Substitutions in a minibinder against a Flavobacteriaceae cytosine methyltransferase

The binder covered a mixed surface of helices, strands and loops on a Flavobacteriaceae cytosine methyltransferase, whose sequence here may be a single domain. This surface offered acidic and amide side chains, exposed backbone and scattered hydrophobic residues. The 75-residue starting design met it mainly through its second helix.

Target sequence: MKKKNLITSRRELRQNLTPAEAQLWKYIQKKQLAGRKFRRQHQIENYIVDFYCAKEKIIIELDGEIHFNTVNREQDYLRDKHLMKLGYKVLRFENKQVFEDLKQILNEIESNFKNV

Starting design: EEGATEEERERRRREILRLYARARRRAARVAGDDIRVIRRVHRIRKLYGYAAETLTREALEELRRAVEEFEALLQ

Backbone model:
Amino acid sequence: MKKKNLITSRRELRQNLTPAEAQLWKYIQKKQLAGRKFRRQHQIENYIVDFYCAKEKIIIELDGEIHFNTVNREQDYLRDKHLMKLGYKVLRFENKQVFEDLKQILNEIESNFKNV
Amino acid sequence: EEGATEEERERRRREILRLYARARRRAARVAGDDIRVIRRVHRIRKLYGYAAETLTREALEELRRAVEEFEALLQ
Repeated sequence: MKKKNLITSRRELRQNLTPAEAQLWKYIQKKQLAGRKFRRQHQIENYIVDFYCAKEKIIIELDGEIHFNTVNREQDYLRDKHLMKLGYKVLRFENKQVFEDLKQILNEIESNFKNV
Repeated sequence: EEGATEEERERRRREILRLYARARRRAARVAGDDIRVIRRVHRIRKLYGYAAETLTREALEELRRAVEEFEALLQ
């Protein structure tokens, strides 16, 4: 086992991002999307959400394709419904959209910004 | 992973599903307010989605490691 691979694996464990999450993060980190701060893997009650903007109460979730997400579908529906009841806006995108339609994703996120 | 056969991809798909089901069953046996558990379950869910989409050996092994580490945390 090479030491470089071990060090990289530990760093990945700390960051805990999939390639799709890492790709989206490049464009929303550091307030670069209309000055809004996003946090990664943020806890709300007993849930972890992929990205969260407190100023706008926007949650972003990245999922795999629907055929591979059927296991989680009912739980996601109930979770999203509960979070919306608490005042959050939940935006859910597929992982492939992050690579194929990134500009449209960013535009949709920004279109939901309501505060100054 | 160029060269993986359809049979290999199908075997990986079944193993990925088994690993995720195993983790969900284990998570169901613990209190839902321990942040260490919550974060590991979220990570396993993300690794599951990635592995299911790609069906690569590397993605399967990452998921397996995360599930095994989760189970070890709970012993």

Nothing was measured in the laboratory, and all structures and outcomes were computed. Each variant was made from the running best, initially the starting design, and compared with it. Substituted residues always belong to the binder, and their contact partners to the target.

(1) The R43S/R45T/A52F variant was predicted to be a much weaker binder. All three sites lay in helix 2. S43 kept the hydrogen bond to target N16, and F52, like the alanine, only grazed F68. R45 had rested against N72 and formed a salt bridge with D76, whereas the short, neutral threonine made no lasting contact. Losing that bridge plausibly contributed, although the binder also moved on the target.

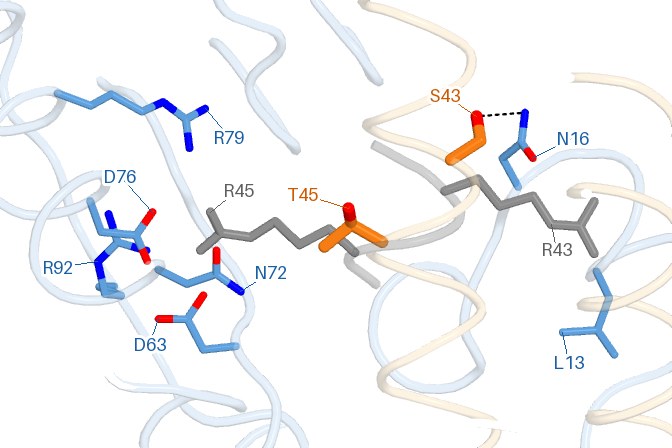
R45T and R43S near target N16, N72 and D76, with old side chains in gray, new ones in orange and target residues in blue. These views use one predicted model apiece and draw its polar contacts as dashes; some don't hold up in repeat predictions, and the text doesn't count them.

(2) With E53T/E62Q, the binder was expected to bind far less strongly. E53, in helix 2, had lain against target G64 and N95 and hydrogen-bonded to N95 and the backbone of E65. Threonine only brushed G64 and E65, probably lacking the reach of glutamate. Position 62, in helix 3, went from no persistent contact to a marginal one with L17, which left E53T the likelier cause.

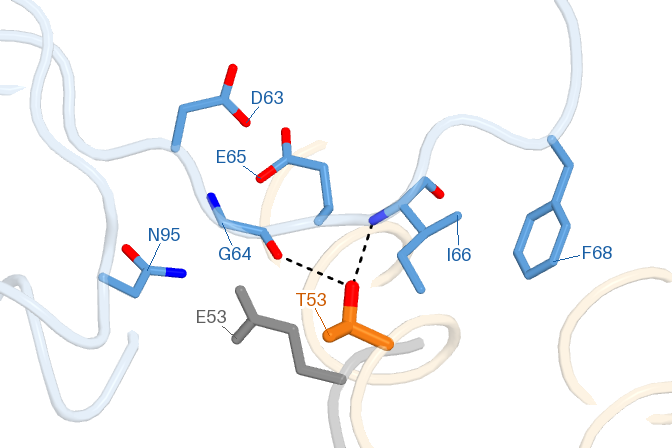
E53T with target G64, E65 and N95.

(3) I35T/R45H sharply weakened predicted binding. No reliable complex was obtained, so the new contacts were unknown. In helix 2, I35 had leaned on target Q43 and R45 had paired with D76. Threonine offers less hydrophobic surface, and histidine is shorter than arginine and mostly uncharged, so either change could have mattered.

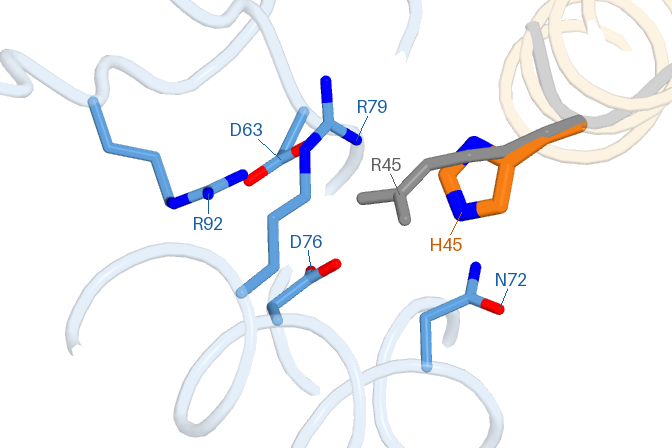
R45H, with the variant laid onto the earlier design's pose, near target N72 and D76.

(4) The computed verdict on Y48M/A52Y/E53N was much worse binding, and this helix 2 variant could not be placed with confidence. Y48 had only skimmed target F68 and N72, and A52 had skimmed F68. E53 had been more firmly engaged, and the shorter, neutral asparagine may have been unable to reproduce its hydrogen bonds to E65 and N95.

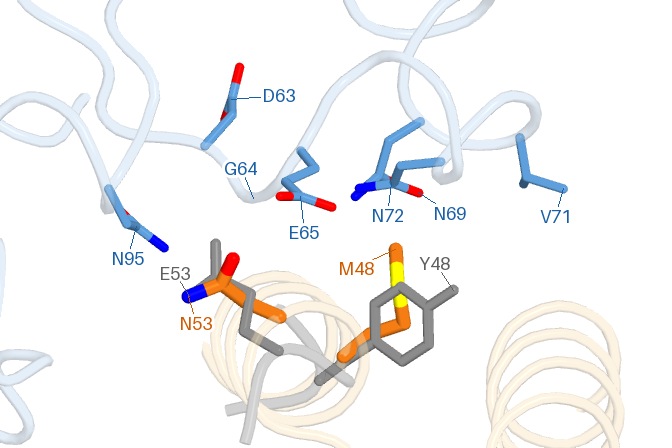
E53N and Y48M near target G64, E65, N72 and N95.

(5) D33N/A52L appeared detrimental to predicted binding. Position 33, in the loop before helix 2, stayed in slight contact with target N46, while position 52 traded a faint contact with F68 for one with I66. Elsewhere, binder Y50 gained target L13, and binder R65 approached the similarly charged target R14. These changes offered no clear explanation.

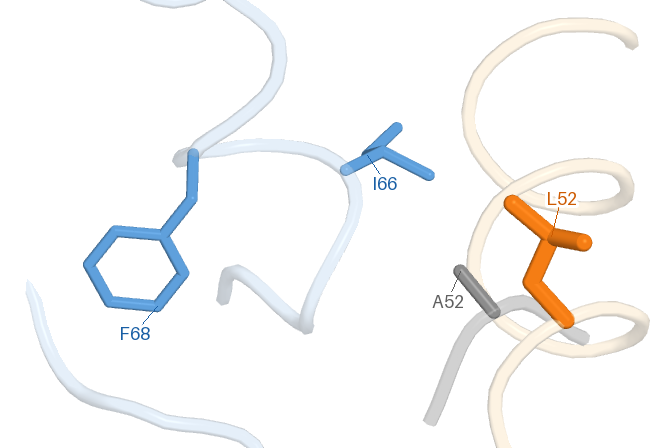
A52L with target I66 and F68.

(6) The D33Q/Y48N/E58A variant was predicted to be the stronger binder, and it became the running best. Q33 still only grazed target N46, N48 gave up the tyrosine's light contacts with F68 and N72, and position 58 in helix 3 remained unengaged. The binder repositioned, with its R43 hydrogen-bonding to the backbone of target L13 and its Y50 meeting L13, while its K46 lost a salt bridge to target E21. The benefit was probably indirect and could not be assigned to one substitution.

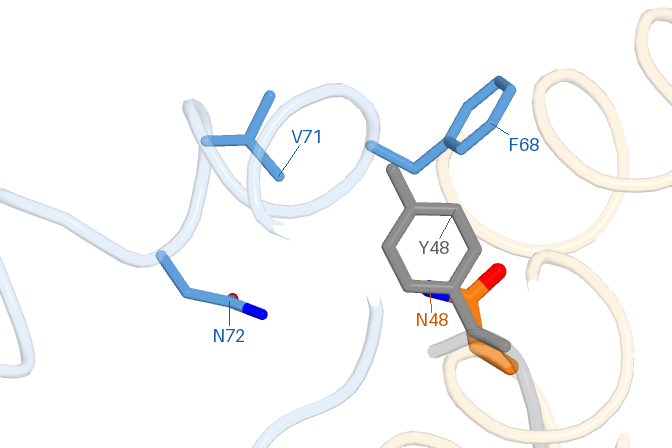
Y48N with target F68, V71 and N72.

(7) Given R39F/H42F, the binder was expected to bind much less strongly, and no dependable arrangement emerged. Both original helix 2 residues had rested on target I48, with R39 hydrogen-bonded to the backbone of Q41 and H42 to D50. Phenylalanine could in principle cover an isoleucine, but its side chain could replace neither hydrogen bond.

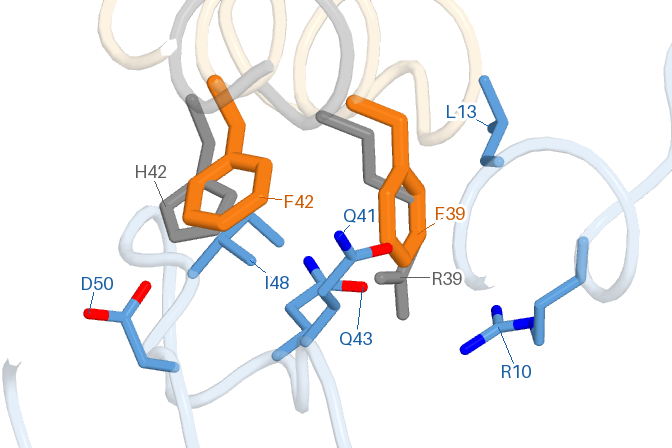
H42F and R39F near target Q41, I48 and D50.

(8) R45E/A52K/E62W greatly weakened modelled binding. In the running best, binder R45 formed salt bridges with target D63 and D76. Glutamate made no lasting contact there and was presumably repelled by these acids, despite the nearby target R79 and R92. K52 lost the alanine's contact with F68, position 62 moved from L13 to P19, and the binder shifted as a whole.

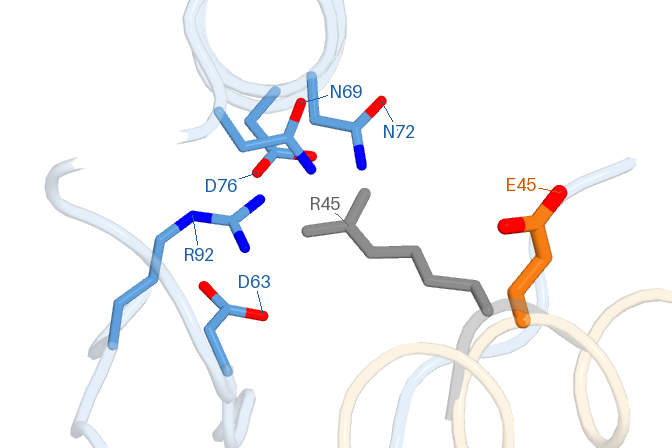
R45E with target D63, N72, D76 and R92.

(9) For R9I/G32R/Q33E, the computed verdict was worse binding. Position 9, in helix 1, was unengaged before and after. In the loop, R32 lost the glycine's slight contact with target N46, which E33 still brushed. Any effect was probably transmitted to other positions, since binder Y20 lost its hydrogen bond to target N72 and binder R39 its bond to the backbone of target Q41.

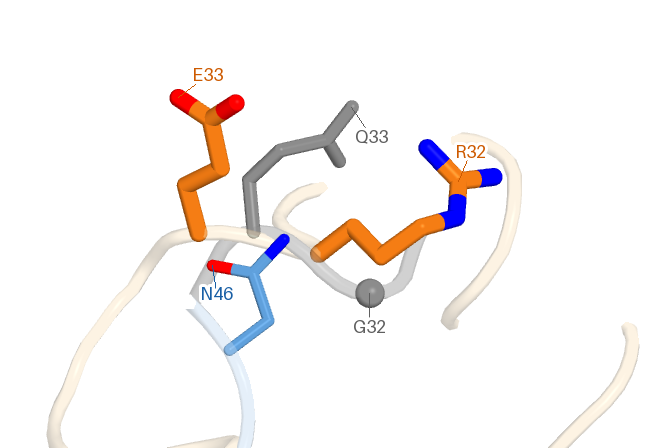
Q33E and G32R beside target N46.

(10) Y20H/R45E/Y50Q appeared highly detrimental in the prediction, which gave no trustworthy complex. Y20, in helix 1, had covered target V71 and N72 and hydrogen-bonded to N72. Y50, in helix 2, had lain against L13 and P19 and bonded to the backbone of L6 and T8. Replacing both tyrosines while reversing the charge at position 45 supplied several possible causes.

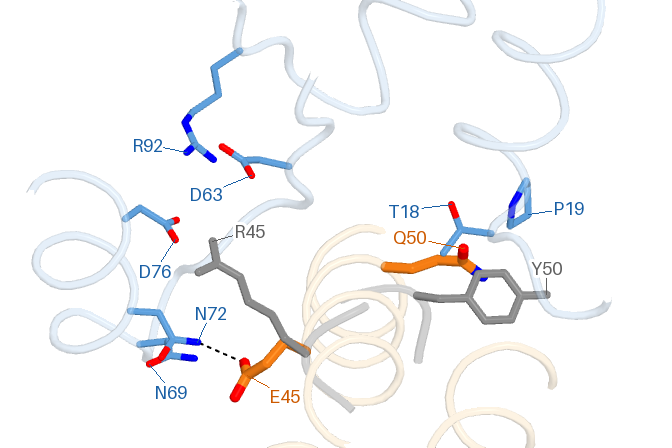
Y50Q and R45E near target P19, D63 and D76.

(11) The L17E/K46Q/E53L variant was modelled as a far weaker binder. K46, in helix 2, had formed a salt bridge with target D50 and a hydrogen bond to the backbone of L62. The neutral glutamine bonded to E21 instead. L53 touched L6, N95 and K96 without the glutamate's hydrogen bonds, and position 17 in helix 1 gained contact with F68. The new contacts apparently did not compensate for the polar ones lost.

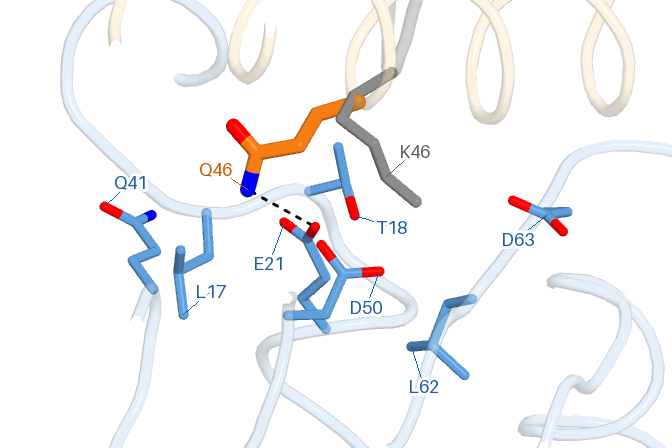
K46Q with target E21, D50 and L62.

(12) With K46R/E53M/E62Q, much weaker binding was expected, and the binder found no convincing placement. Arginine preserved the charge at position 46, though its broader tip might not have fitted between target D50 and L62. Methionine could not reproduce the hydrogen bonds of E53, and position 62 had previously touched L13. The variant therefore did not show whether arginine alone would be tolerated.

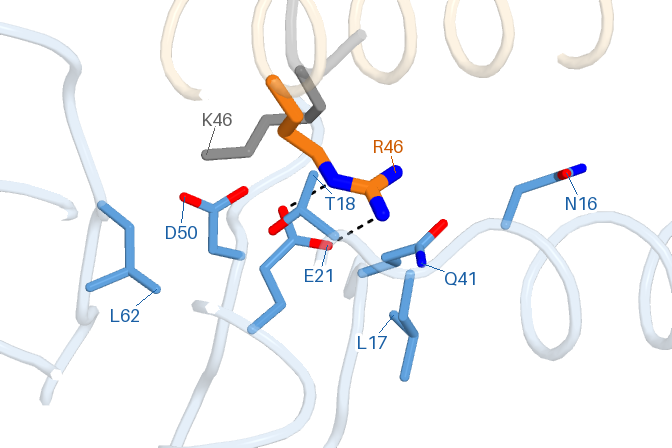
K46R near target E21, D50 and L62.

(13) Y20V/E53Y severely weakened predicted binding, leaving no credible complex to inspect. Valine lacked the ring and hydroxyl with which Y20 had engaged target V71 and N72. At position 53, a bulky tyrosine probably suited the site at G64, E65 and N95 less well than the slender, charged glutamate.

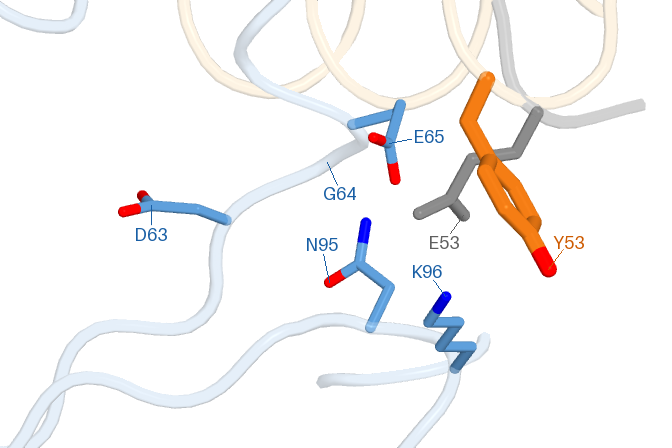
E53Y near target G64, E65 and N95.

(14) The predicted verdict on A52R/E53L was much worse binding. R52 kept contact with target F68, but L53 made only glancing contact with N95 and K96 and lost the hydrogen bonds. Further along helix 2, binder R39 lost its bond to target Q41 and binder R43 let go of target N16. The result again suggested that position 53 needed a suitably placed hydrogen-bond acceptor.

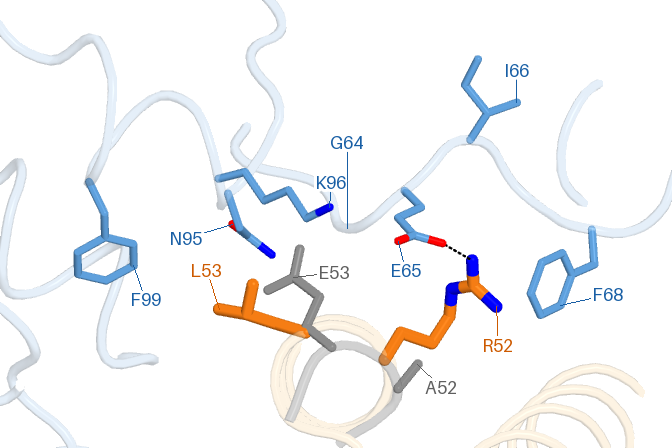
E53L and A52R with target E65, F68, N95 and K96.

(15) Y20M/L47D/G49D appeared strongly detrimental to computed binding, and the complex was too uncertain to interpret. Methionine removed the hydroxyl of Y20, which had bonded to target N72. In helix 2, L47 and G49 had lightly touched L13 and G64, respectively. Aspartates there may have put charge in poorly solvated places or destabilized the helix.

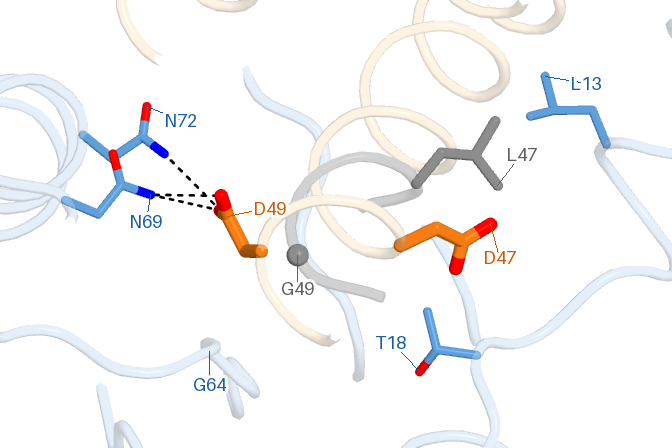
G49D and L47D near target L13 and G64.

(16) The G32S/E62R variant was predicted to be the stronger binder and was carried forward as the running best. S32 gave up the slight contact with target N46. E62 had rested against L13, whereas arginine, a long hydrogen-bond donor, bonded to N16 and the backbone of L17. The binder settled differently, its R43 and K46 gaining salt bridges to target E21 and E61, respectively, and its Y50 exchanging target L13 for T18. The contacts pointed to E62R, although it was not tested alone.

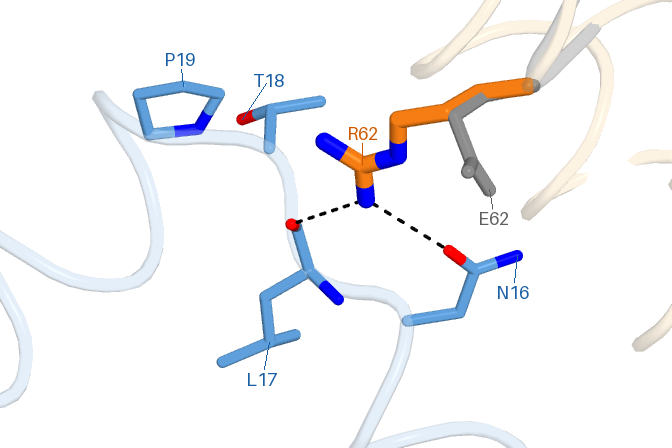
E62R, with the old binder laid onto the new pose, beside target N16 and L17.

(17) With L17N/L47F, the binder was expected to bind about as strongly, and the running best was retained. N17 lost the leucine's contact with target F68. The larger F47 extended the contact of position 47 from N16 to L17 and T18, while binder R62 lost its bond to the backbone of target L17. Gains and losses may have cancelled, or neither substitution mattered much.

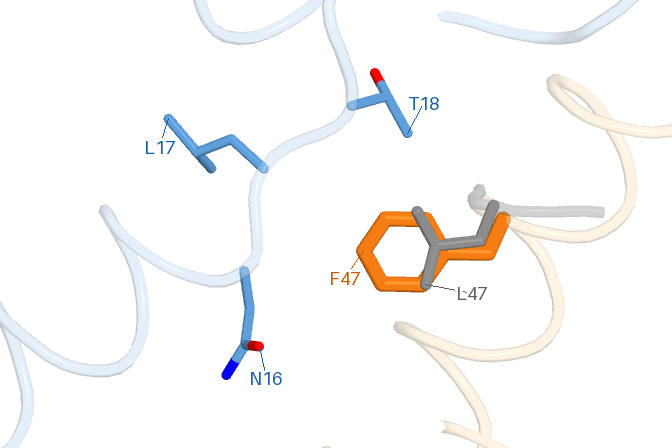
L47F with target N16, L17 and T18.

(18) R13F/H42W markedly weakened predicted binding. R13, in helix 1, had lain against target F68, but phenylalanine did not stay in contact. W42 touched Q41 and I48 and bonded to the backbone of I48, abandoning the histidine's bond to D50. Binder K46 also lost its packing against target D50 and its salt bridge to target E61, suggesting that the larger ring disturbed this polar cluster.

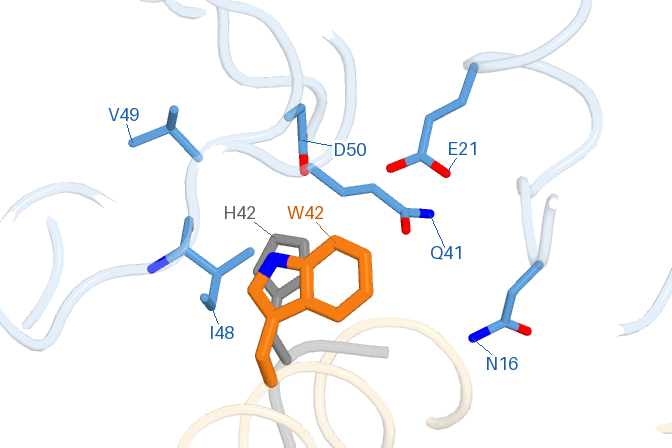
H42W with target Q41, I48 and D50.

(19) For L17I/R24A/R40A, the computed verdict was much worse binding. I17 still touched target F68, A24 in helix 1 lost the arginine's contact with V71, and position 40 in helix 2 had no persistent partner either way. Binder Y20 also lost its packing against target N72, and binder K46 its salt bridge to target E61. Helix 1 may have been loosened, but the contacts only partly explained so large an effect.

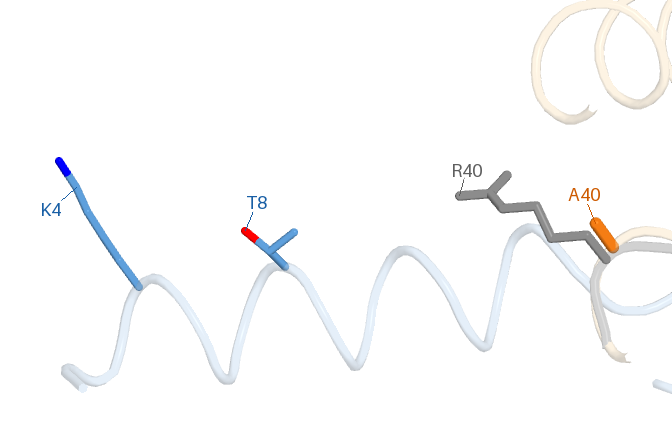
R40A near target K4 and T8.

The best design overall was variant 16, which carried G32S/D33Q/Y48N/E58A/E62R. Its interface was modelled with confidence, and it was predicted to bind far better than the starting design.

Final design: EEGATEEERERRRREILRLYARARRRAARVASQDIRVIRRVHRIRKLNGYAAETLTRAALERLRRAVEEFEALLQ

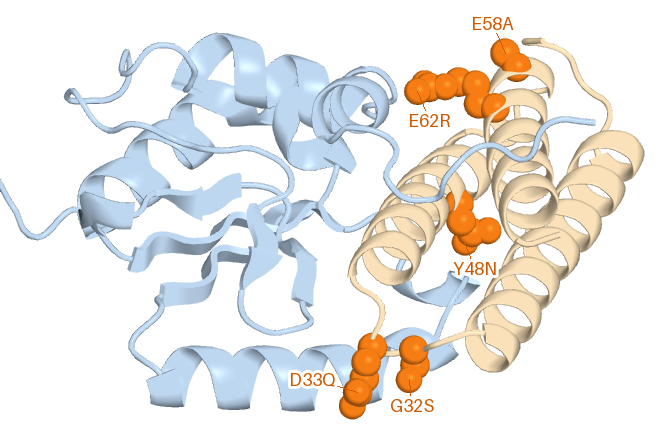
The whole final complex, with the target in pale blue, the binder in pale orange and side chains that differ from the start as orange spheres.

The predictions favored a polar core along binder helix 2, although every assignment was an inference from combined substitutions. They favored positive side chains facing the target's acids, with R45 at D76, K46 at D50 and E61, and R43 at E21. Binder R39 and H42 combined cover of target I48 with hydrogen bonds to Q41 and D50, and binder E53 supplied a long acceptor for target N95. On the flanks, the favored design placed the ring and hydroxyl of Y20 at target N72, R24 at target V71, and Y50 over target T18 and P19. Its R13, I16, L17 and A52 surrounded target F68, and its R62 donated hydrogen bonds to target N16 and L17.

The predictions disfavored neutral or acidic residues at binder position 45, phenylalanine or tryptophan at 42, and every tested replacement of Y20, K46 or E53. All variants that enlarged A52 also fared worse, though mostly alongside other suspect changes. Room for variation lay mainly at the edge of the interface, where the predictions favored dropping Y48 as part of a set of changes and tolerated L17N together with L47F.